# Designing an antibody Fv against MiaA

How does an antibody grip a surface where greasy side chains, hydroxyls, charges and exposed backbone lie side by side? This site poses that problem across helices and loops of MiaA, the tRNA (adenosine(37)-N6)-dimethylallyltransferase of Gammaproteobacteria. All structures and binding effects described here are computed, with none measured.

Target sequence: PKAIFLMGPTASGKTALAIELRKILPVELISVDSARIYKGMDIGTAKPNAEELLAAPHRLLDIRDPSQAYSAADFRRDALAEMADITAAGRIPLLVGGTMLYFKALLEGLSPLP

Starting Fv: VH: QVQLKESGPGLVAPSQSLSITCTVSGFSLTDYEVNWVRQPPGKGLEWLGMILADGLTFYNSALKSRLSISKDNSKSQVFLKMNSLHTDDTARYYCARSWSNYLAYWGQGTTLTVSS VL: DIQMTQSPASLSASVGETVTITCRASGNVGDNLAWYQQKQGKSPQLLVYYANNLEDGVPSRFSGSGSGTQYSLKINSLQPEDFGSYYCQHAYDVPFTFGGGTKLEIK

In silico complex, binder last:
Amino acid sequence: PKAIFLMGPTASGKTALAIELRKILPVELISVDSARIYKGMDIGTAKPNAEELLAAPHRLLDIRDPSQAYSAADFRRDALAEMADITAAGRIPLLVGGTMLYFKALLEGLSPLP
Amino acid sequence: QVQLKESGPGLVAPSQSLSITCTVSGFSLTDYEVNWVRQPPGKGLEWLGMILADGLTFYNSALKSRLSISKDNSKSQVFLKMNSLHTDDTARYYCARSWSNYLAYWGQGTTLTVSS
Amino acid sequence: DIQMTQSPASLSASVGETVTITCRASGNVGDNLAWYQQKQGKSPQLLVYYANNLEDGVPSRFSGSGSGTQYSLKINSLQPEDFGSYYCQHAYDVPFTFGGGTKLEIK
């Protein structure tokens, strides 16, 4: 199954690029960001604004109350589920974000060691 | 009441191996990752590695060849093993549970002295 | 690996003064930056997460700021309990490297 990984630090222009990719490929966006998981943590997290979210909805954005813990293992579980759903719908998962531990945890789950 | 407590041998000879145990309570190791950090006397903090809830591990690249982290979920224990000890491995060793990758809960630490 | 350069290494200040500690990352950490306080003989305690968010229970005289590669911790109106060591740490990618620390001593 295909997936696209758009990785880089916060404020590197990844959201704008993802919006442009959505115009030419049947992608669905998955947020890979430990700060953006939390509802209401908008200052200093560079979350997409309302106009950007209308243009490119993100999965796994604003899914936790800040009082709830969210681990790298939680992310791997949730991201694999979202990727399976997107693929089953005939679309391409586009993973966008800046939390490199989360990308590493996900990739280790998809590519067993030799 | 999240708690972590380290226990270890205290004194070990150079070239020997170390095993330090972190015993946790107030949370399940199947839900949270645990990190290891050390602090040599009078010096700063050094991140050693971590074990995720599902068992995946990551290590400090400088120590990776000598370091192994494992756990026993049913005993609520995480283990740090370090081989080929040197005197500069003398430090206080901490385990810590993260909240969103930030180390919000720390054990009290246990001192390891490496001396002949 | 991303290295964290923390300055100053030590700092003397009087109760009531305002101090600033800085931390520079060798690569962009995207606001994935924490500050810890360690009092003599004690374990470190989280003060600030995501560059500028205070952990519950931390007095409002503490504040974090910065972005990209440059971050600061500011302590307004120092109190006796604020003396000790302070460490930054990035949480962007493993290894989660700490700064070298800043020892804050009473003048």
């Amino acid at each position: 199954p295909k997936a696209i990984f758009l990785m880089g630090p916060t404020a590197s222009g990844k959201t704008a690029l993802a919006i442009e990719l959505r115009k030419i490929l049947p992608v669905e966006l998955i947020s890979v960001d430990s700060a953006r998981i939390y509802k209401g943590m908008d200052i200093g997290t560079a979350k997409p604004n309302a106009e950007e979210l209308l243009a490119a909805p993100h999965r796994l954005l604003d899914i936790r109350d800040p009082s709830q813990a969210y681990s790298a293992a939680d992310f791997r579980r949730d991201a694999l589920a979202e990727m399976a759903d997107i693929t089953a719908a005939g679309r391409i998962p586009l993973l966008v974000g800046g939390t490199m531990l989360y990308f590493k945890a996900l990739l280790e789950g998809l590519s067993p060691l030799p | 009441q999240v708690q972590l407590k380290e226990s270890g041998p205290g004194l070990v000879a150079p070239s020997q191996s170390l095993s330090i145990t972190c015993t946790v309570s107030g949370f399940s190791l199947t839900d949270y990752e645990v990190n290891w950090v050390r602090q040599p006397p009078g010096k700063g903090l050094e991140w050693l590695g971590m074990i995720l809830a599902d068992g995946l591990t990551f290590y400090n690249s400088a120590l990776k060849s000598r370091l192994s982290i494992s756990k026993d979920n049913s005993k609520s224990q995480v283990f740090l093993k370090m081989n080929s000890l040197h005197t500069d491995d003398t430090a206080r060793y901490y385990c810590a549970r993260s909240w969103s990758n930030y180390l919000a809960y720390w054990g009290q630490g246990t001192t390891l002295t490496v001396s002949s | 690996d991303i290295q964290m350069t923390q300055s100053p290494a030590s700092l003397s200040a009087s109760v009531g003064e305002t101090v600033t500690i800085t931390c520079r990352a060798s690569g962009n950490v995207g606001d994935n930056l924490a500050w810890y306080q360690q009092k003599q003989g004690k374990s470190p305690q989280l003060l600030v997460y995501y560059a500028n968010n205070l952990e519950d229970g931390v007095p409002s005289r503490f504040s974090g700021s910065g972005s990209g590669t440059q971050y600061s911790l500011k302590i307004n109106s120092l109190q006796p309990e604020d003396f000790g060591s302070y460490y930054c740490q990035h949480a962007y990618d493993v290894p989660f490297t700490f700064g070298g620390g800043t020892k804050l001593e009473i003048k």

Numbering runs sequentially along each chain shown, without an antibody numbering scheme. Antibody residues carry VH or VL, and unprefixed residues belong to MiaA. Each step mutates the incumbent, the best design so far, and is judged against it.

## VL aspartate 31 to arginine, tyrosine 49 to leucine and phenylalanine 96 to arginine

What follows from adding positive charge to CDR-L1 and CDR-L3 alongside a framework mutation?

The combination is predicted to be neutral, so the starting design stays. VL Arg31 leans more firmly on Gly44, while VL Leu49 gives up a faint contact with Met41 and VL Arg96 leaves Leu101. Either these contacts matter little or the changes offset one another.

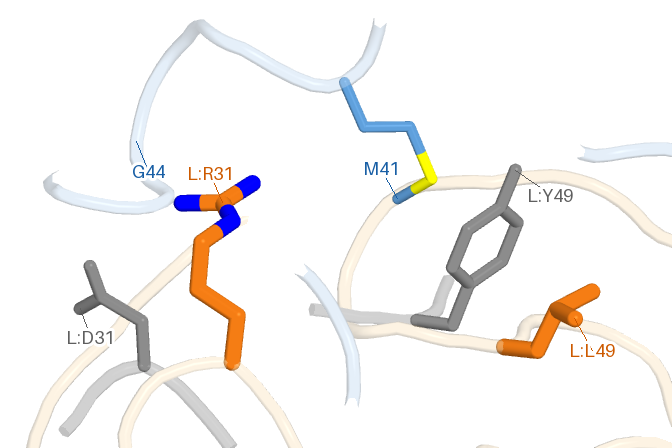
VL Arg31 and Leu49 are shown with Met41 and Gly44, with old side chains gray, new ones orange and target residues blue. In every panel, a dashed line is a polar contact in that particular model; the description keeps to bonds found in a majority of the models.

## VH leucine 52 to valine and serine 100 to threonine, with VL asparagine 53 to tyrosine

How do two branched replacements and a new ring fare?

They are predicted to be tolerated, leaving the incumbent in place. VH Val52 only grazes Ala72, where leucine sat snugly. VH Thr100 trades a hydrogen bond to the Ser34 backbone for contact with Tyr38. VL Tyr53 newly reaches Met41 and bonds to the Ile43 backbone, perhaps compensating.

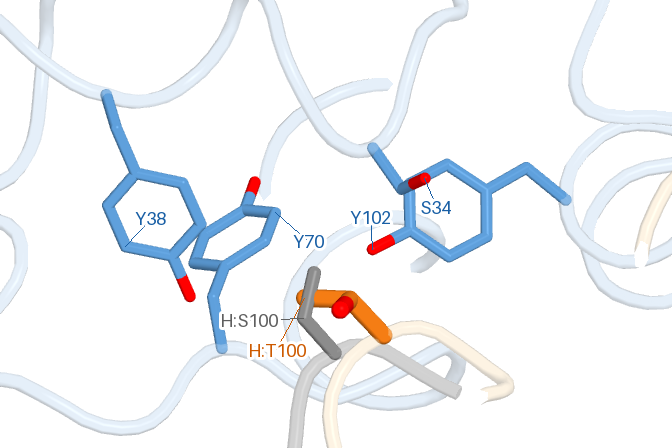
VH serine 100 to threonine is shown with Ser34, Tyr38, Tyr70 and Tyr102.

## VL glycine 30 to serine and tyrosine 50 to phenylalanine

What happens when CDR-L1 gains a hydroxyl and CDR-L2 loses one?

Affinity is expected to stay about level, and the incumbent remains. VL Ser30 still bonds to Thr10 and adds contact with Pro9. VL Phe50 forfeits tyrosine's hydrogen bonds to Ser34 and the Ala35 backbone but rests against both residues and Met41, suggesting that the hydroxyl is dispensable.

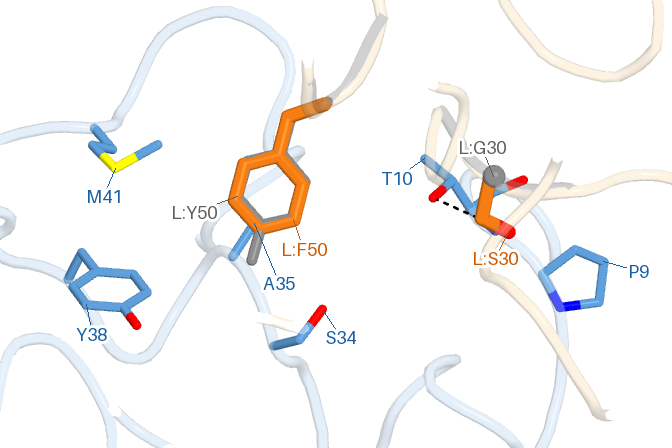
VL Ser30 and Phe50 appear with Pro9, Thr10, Ser34, Ala35 and Met41.

## VH leucine 52 to tyrosine, with VL asparagine 32 to alanine

What comes of enlarging a CDR-H2 residue and trimming one in CDR-L1?

The pair is predicted to be deleterious and is dropped. No reliable binding arrangement emerges, so only the old contacts offer clues. VH Leu52 lies against Ala72, where a ring might crowd, and VL Asn32 brushes Ser34 and Gly98. Either mutation could be responsible.

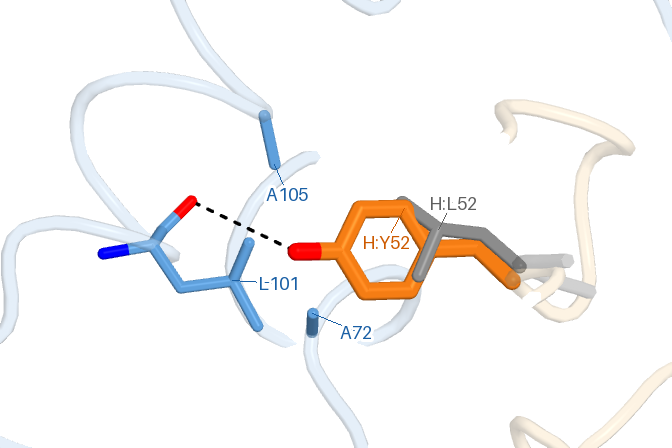
VH leucine 52 to tyrosine is shown with Ala72, Leu101 and Ala105.

## VL asparagine 32 to glutamate and tyrosine 92 to asparagine

How does the light chain fare with an added acid and an amide replacing a ring?

This pair is expected to enhance affinity greatly and becomes the incumbent. VL Glu32 hydrogen-bonds to Ser34 and Thr99, where asparagine made only glancing contacts. VL Asn92 surrenders the ring's contact with Pro9 but keeps the backbone bond to Met100, adding bonds to the backbones of Gly98 and Leu101. Satisfying these polar groups plausibly explains the gain, though neither mutation can be credited alone.

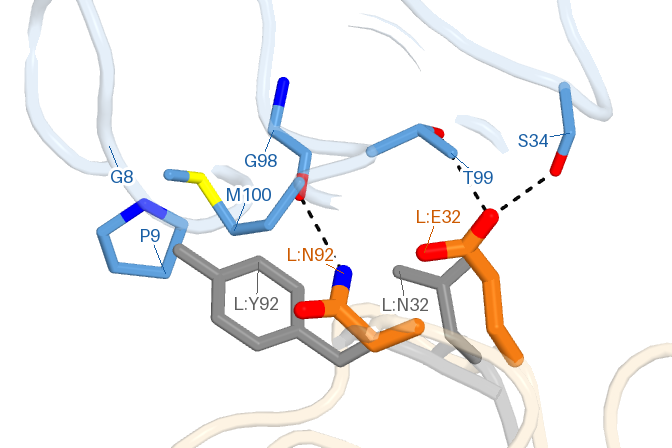
VL Glu32 and Asn92 appear with Ser34, Gly98, Thr99 and Met100.

## VH tyrosine 32 to phenylalanine and alanine 53 to serine

What is the effect of shifting a hydroxyl from CDR-H1 to CDR-H2?

The predicted effect is neutral, and neither mutation is kept. VH Phe32 meets Ala69 more loosely than tyrosine does, and VH Ser53 skims Ala73 just as alanine does. Both positions seem peripheral.

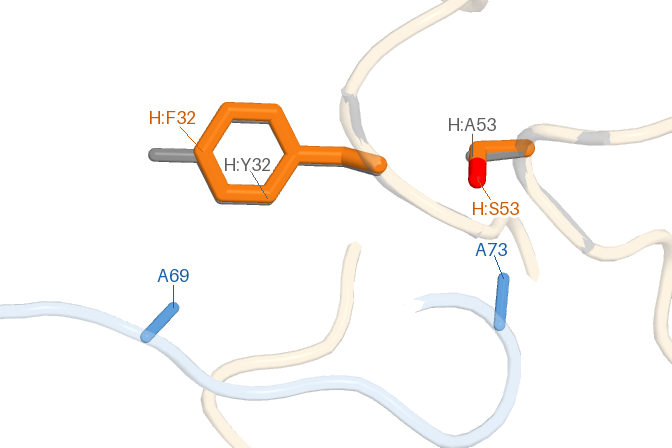
VH Phe32 and Ser53 appear with Ala69 and Ala73.

## VH aspartate 54 to serine and leucine 56 to threonine

How does CDR-H2 respond to two small hydroxyl side chains?

The change is expected to reduce affinity and is discarded. Both new residues hydrogen-bond to Glu108, but the salt bridge from VH Asp54 to Arg76 disappears, along with the contacts of VH Leu56. VH Leu52 also leaves Ala72 and Ala73. The new bonds apparently cannot repay the lost charge pairing and nonpolar contact.

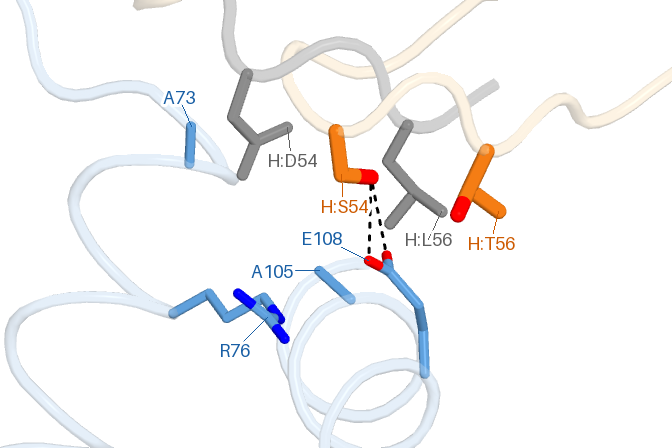
VH Ser54 and Thr56 appear with Ala73, Arg76, Ala105 and Glu108.

## VH leucine 52 to threonine and aspartate 54 to phenylalanine, with VL tyrosine 50 to asparagine

What happens when polar and hydrophobic character is redistributed across CDR-H2 and CDR-L2?

The result is predicted to be severely damaging, so the incumbent stands. The complex cannot be modelled with confidence. The mutations remove a leucine from Ala72 and Ala73, the acid facing Arg76 and the ring on Ala35, and any of these losses could matter.

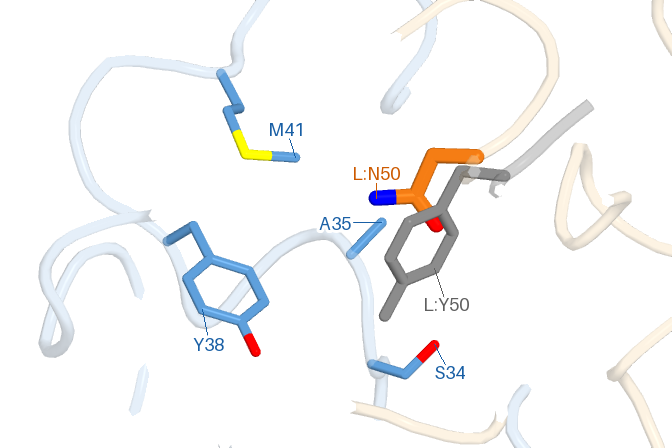
VL tyrosine 50 to asparagine is shown with Ser34, Ala35, Tyr38 and Met41.

## VH tyrosine 32 to tryptophan and glutamate 33 to glutamine, with VL tyrosine 50 to glutamate

What do a larger ring and a relocated negative charge bring?

Together they are predicted to be deleterious and are not retained. VH Trp32 still meets Ala69, VH Gln33 stays loosely near Ser71, and VL Glu50 still touches Ala35, though VL Val94 loses a backbone bond to Lys104. These contacts explain little, but a carboxylate may be costly beside nonpolar Ala35.

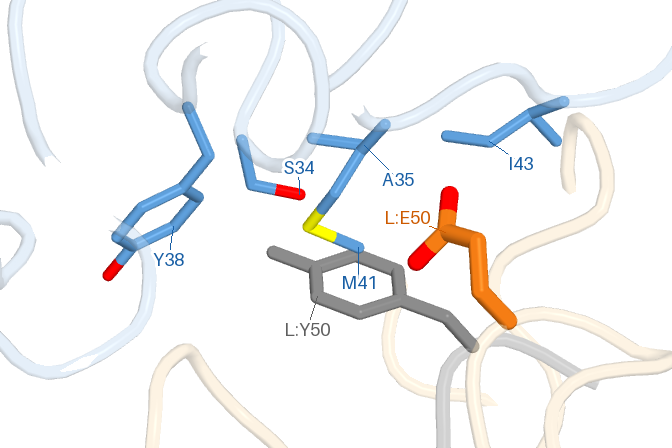
VL tyrosine 50 to glutamate is shown with Ser34, Ala35, Tyr38 and Met41.

## VH leucine 52 to serine and tryptophan 99 to asparagine, with VL aspartate 93 to serine

How do smaller polar residues perform in CDR-H2 and both CDR3 loops?

They are expected to reduce affinity sharply and are set aside. With no dependable structure, the explanation is tentative. Gone are the leucine against Ala72 and Ala73, the tryptophan against Tyr38 and Ala69, and the aspartate that pairs with Lys104.

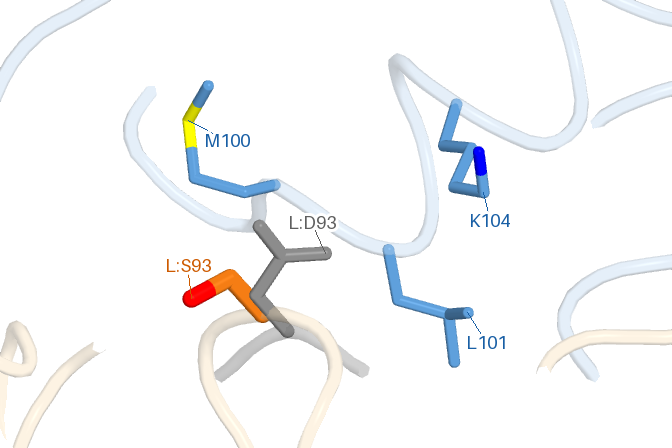
VL aspartate 93 to serine is shown with Met100, Leu101 and Lys104.

## VH asparagine 101 to glutamine, with VL tyrosine 50 to phenylalanine

What does a longer CDR-H3 amide do alongside a plain ring in CDR-L2?

The pair is predicted to be beneficial, and both mutations enter the incumbent. VH Gln101 hydrogen-bonds to Ser34, whereas asparagine merely brushes Leu101 and Tyr102. VL Phe50 extends the ring's contact from Ala35 to Ser34, Tyr38 and Met41. Phenylalanine's earlier appearance in a neutral step hints that glutamine or the changed surroundings matter.

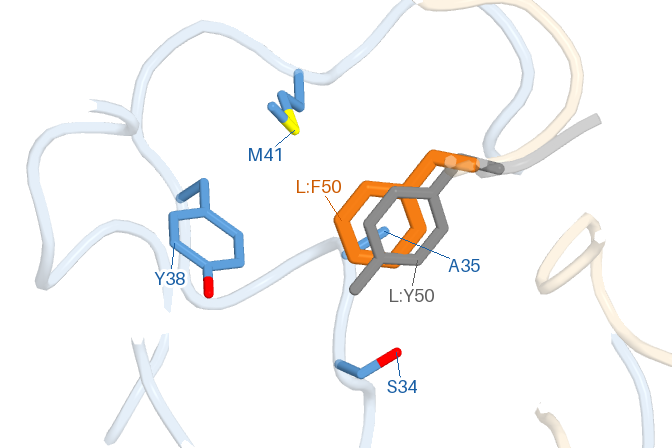
VL tyrosine 50 to phenylalanine is shown with Ser34, Ala35, Tyr38 and Met41.

## VH leucine 52 to glutamate, with VL glutamate 32 to histidine and phenylalanine 50 to asparagine

What results from moving an acid to the heavy chain while the light chain takes an imidazole and an amide?

This set is predicted to be strongly deleterious, and the incumbent holds. Its placement on MiaA is uncertain. Likely costs include a charge beside Ala72, removal of the glutamate bonded to Ser34 and Thr99, and loss of the ring covering Ala35 and Met41.

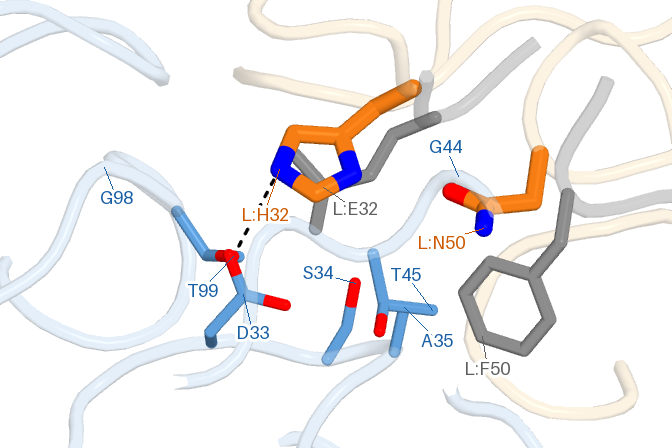
VL His32 and Asn50 appear with Asp33, Ser34, Ala35 and Thr99.

## VH tryptophan 99 to leucine and serine 100 to histidine

What happens when the ring in this part of CDR-H3 moves along one position?

Lower affinity is expected, so neither mutation is adopted. VH Leu99 keeps Ala69 but loses Tyr38. VH His100 preserves serine's hydrogen bond to Tyr38 and adds contact with it and Pro66, while VH Gln101 switches its bond from Ser34 to Tyr102. Tryptophan's broad face and the Ser34 bond may be worth more than the additions.

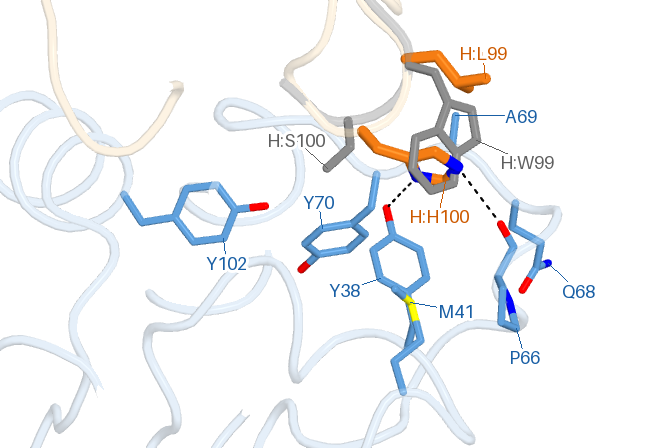
VH Leu99 and His100 appear with Tyr38, Pro66, Ala69 and Tyr102.

## VH serine 100 to asparagine, with VL glutamate 32 to aspartate

How do an amide in CDR-H3 and a shorter acid in CDR-L1 compare with the incumbent?

They are predicted to be damaging and go no further. VH Asn100 keeps the Tyr38 bond and adds one to the Tyr70 backbone. VL Asp32 holds Ser34 but no longer reaches Thr99, and VH Gln101 again loses Ser34. At VL 32, length may matter as well as charge.

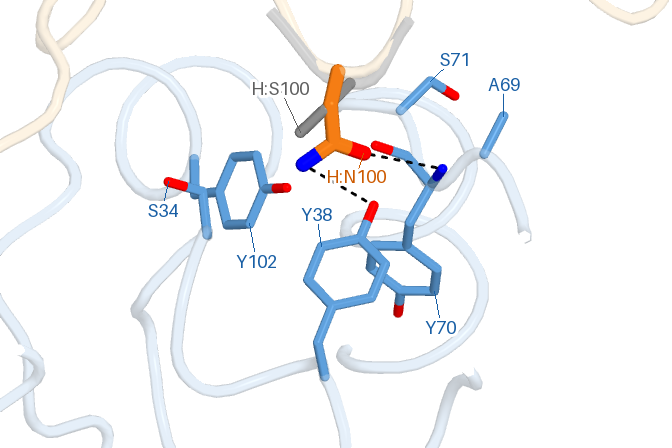
VH serine 100 to asparagine is shown with Ser34, Tyr38 and Tyr70.

## VL aspartate 31 to asparagine and phenylalanine 50 to tyrosine

What follows from neutralizing a CDR-L1 acid and restoring the CDR-L2 hydroxyl?

Both together are predicted to be tolerated, without displacing the incumbent. VL Asn31 turns a faint contact with Gly44 into a bond to its backbone. VL Tyr50 keeps Ala35 and Met41, exchanging Ser34 and Tyr38 for Thr45. Either ring appears to suit this patch.

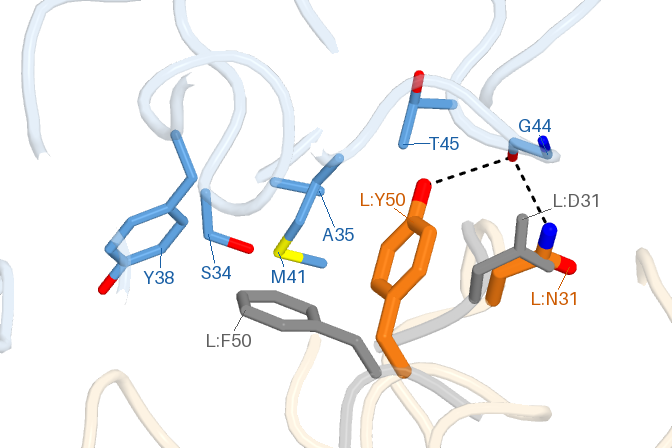
VL Asn31 and Tyr50 appear with Ala35, Met41, Gly44 and Thr45.

## VH aspartate 31 to serine, with VL aspartate 31 to threonine and phenylalanine 96 to methionine

What comes of removing an acid from each CDR1 and a ring from CDR-L3?

The trio is predicted to be advantageous and forms the new incumbent. VH 31 has no lasting target contact before or after, VL Thr31 grazes Ala35 instead of Gly44, and VL Met96 gives up Leu101. VL Glu32 now lies near the like-charged Asp33. The contacts do not account for the gain.

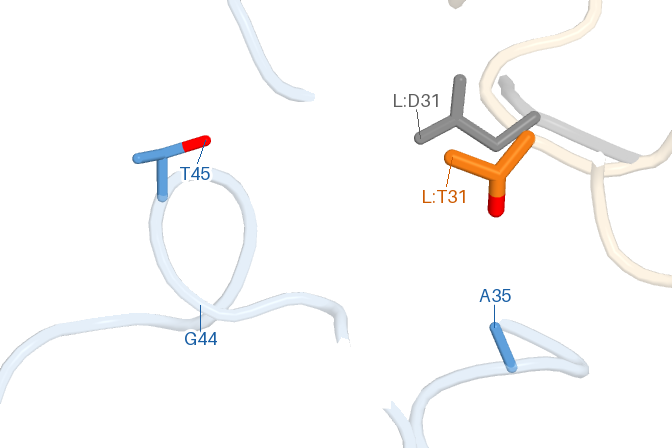
VL aspartate 31 to threonine is shown with Ala35, Gly44 and Thr45.

## VH methionine 50 to arginine, with VL tyrosine 49 to isoleucine

How do a positive charge in CDR-H2 and an aliphatic framework residue fare?

A large reduction in affinity is expected, and the incumbent is unchanged. Unlike methionine here, VH Arg50 brushes Leu101, while VL Ile49 loses a light touch on Met41. VH Leu56 leaves Ala105, and VL Glu32 fits less closely against Thr99. Leucine at VL 49 was part of a neutral step, so an unpaired charge beside Leu101 is the likelier cause, though unproven.

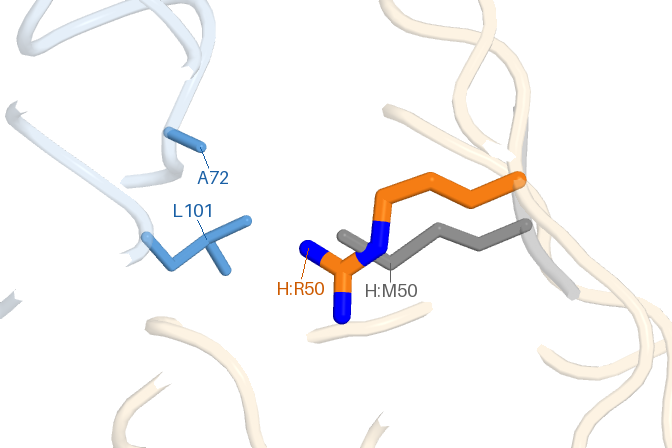
VH methionine 50 to arginine is shown with Ala72 and Leu101.

## What MiaA wants from a binder

The best design carries VH Ser31 and Gln101 with VL Thr31, Glu32, Phe50, Asn92 and Met96. Its interface is confidently modelled, and its predicted binding is far better than that of the start.

Final Fv: VH: QVQLKESGPGLVAPSQSLSITCTVSGFSLTSYEVNWVRQPPGKGLEWLGMILADGLTFYNSALKSRLSISKDNSKSQVFLKMNSLHTDDTARYYCARSWSQYLAYWGQGTTLTVSS VL: DIQMTQSPASLSASVGETVTITCRASGNVGTELAWYQQKQGKSPQLLVYFANNLEDGVPSRFSGSGSGTQYSLKINSLQPEDFGSYYCQHANDVPMTFGGGTKLEIK

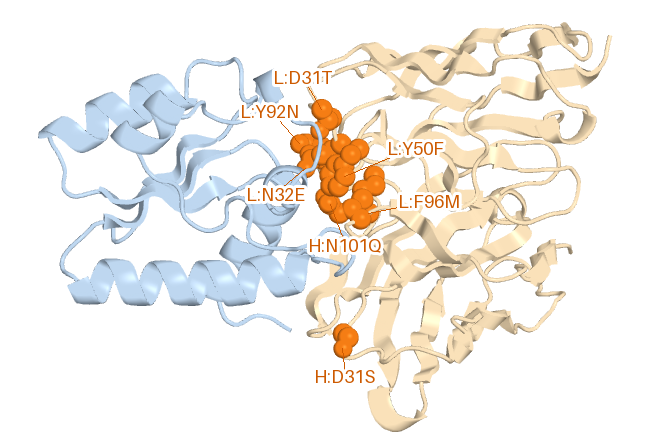
The final complex shows MiaA in pale blue and the Fv in pale orange, with side chains that differ from the start as orange spheres.

The predictions favor polar residues with sufficient reach: VL Glu32 for Ser34 and Thr99, VH Gln101 for Ser34, and VL Asn92 for the backbone of Gly98, Met100 and Leu101. They also favor keeping VH Asp54 opposite Arg76 and VL Asp93 opposite Lys104.

Around these, the modelled interface relies on hydrophobic cover. It has an aromatic ring at VL 50 over Ala35 and Met41, VH Trp99 against Tyr38 and Ala69, an aliphatic residue at VH 52 against Ala72, and VH Leu56 and Phe58 along the helix from Leu101 to Glu108. A small hydroxyl side chain at VH 100 suits Tyr38.

The predictions argue against polar or bulky replacements at VH 52, asparagine or glutamate at VL 50, a shorter acid at VL 32, and arginine at VH 50. Because every step combines mutations, each of these preferences remains an inference.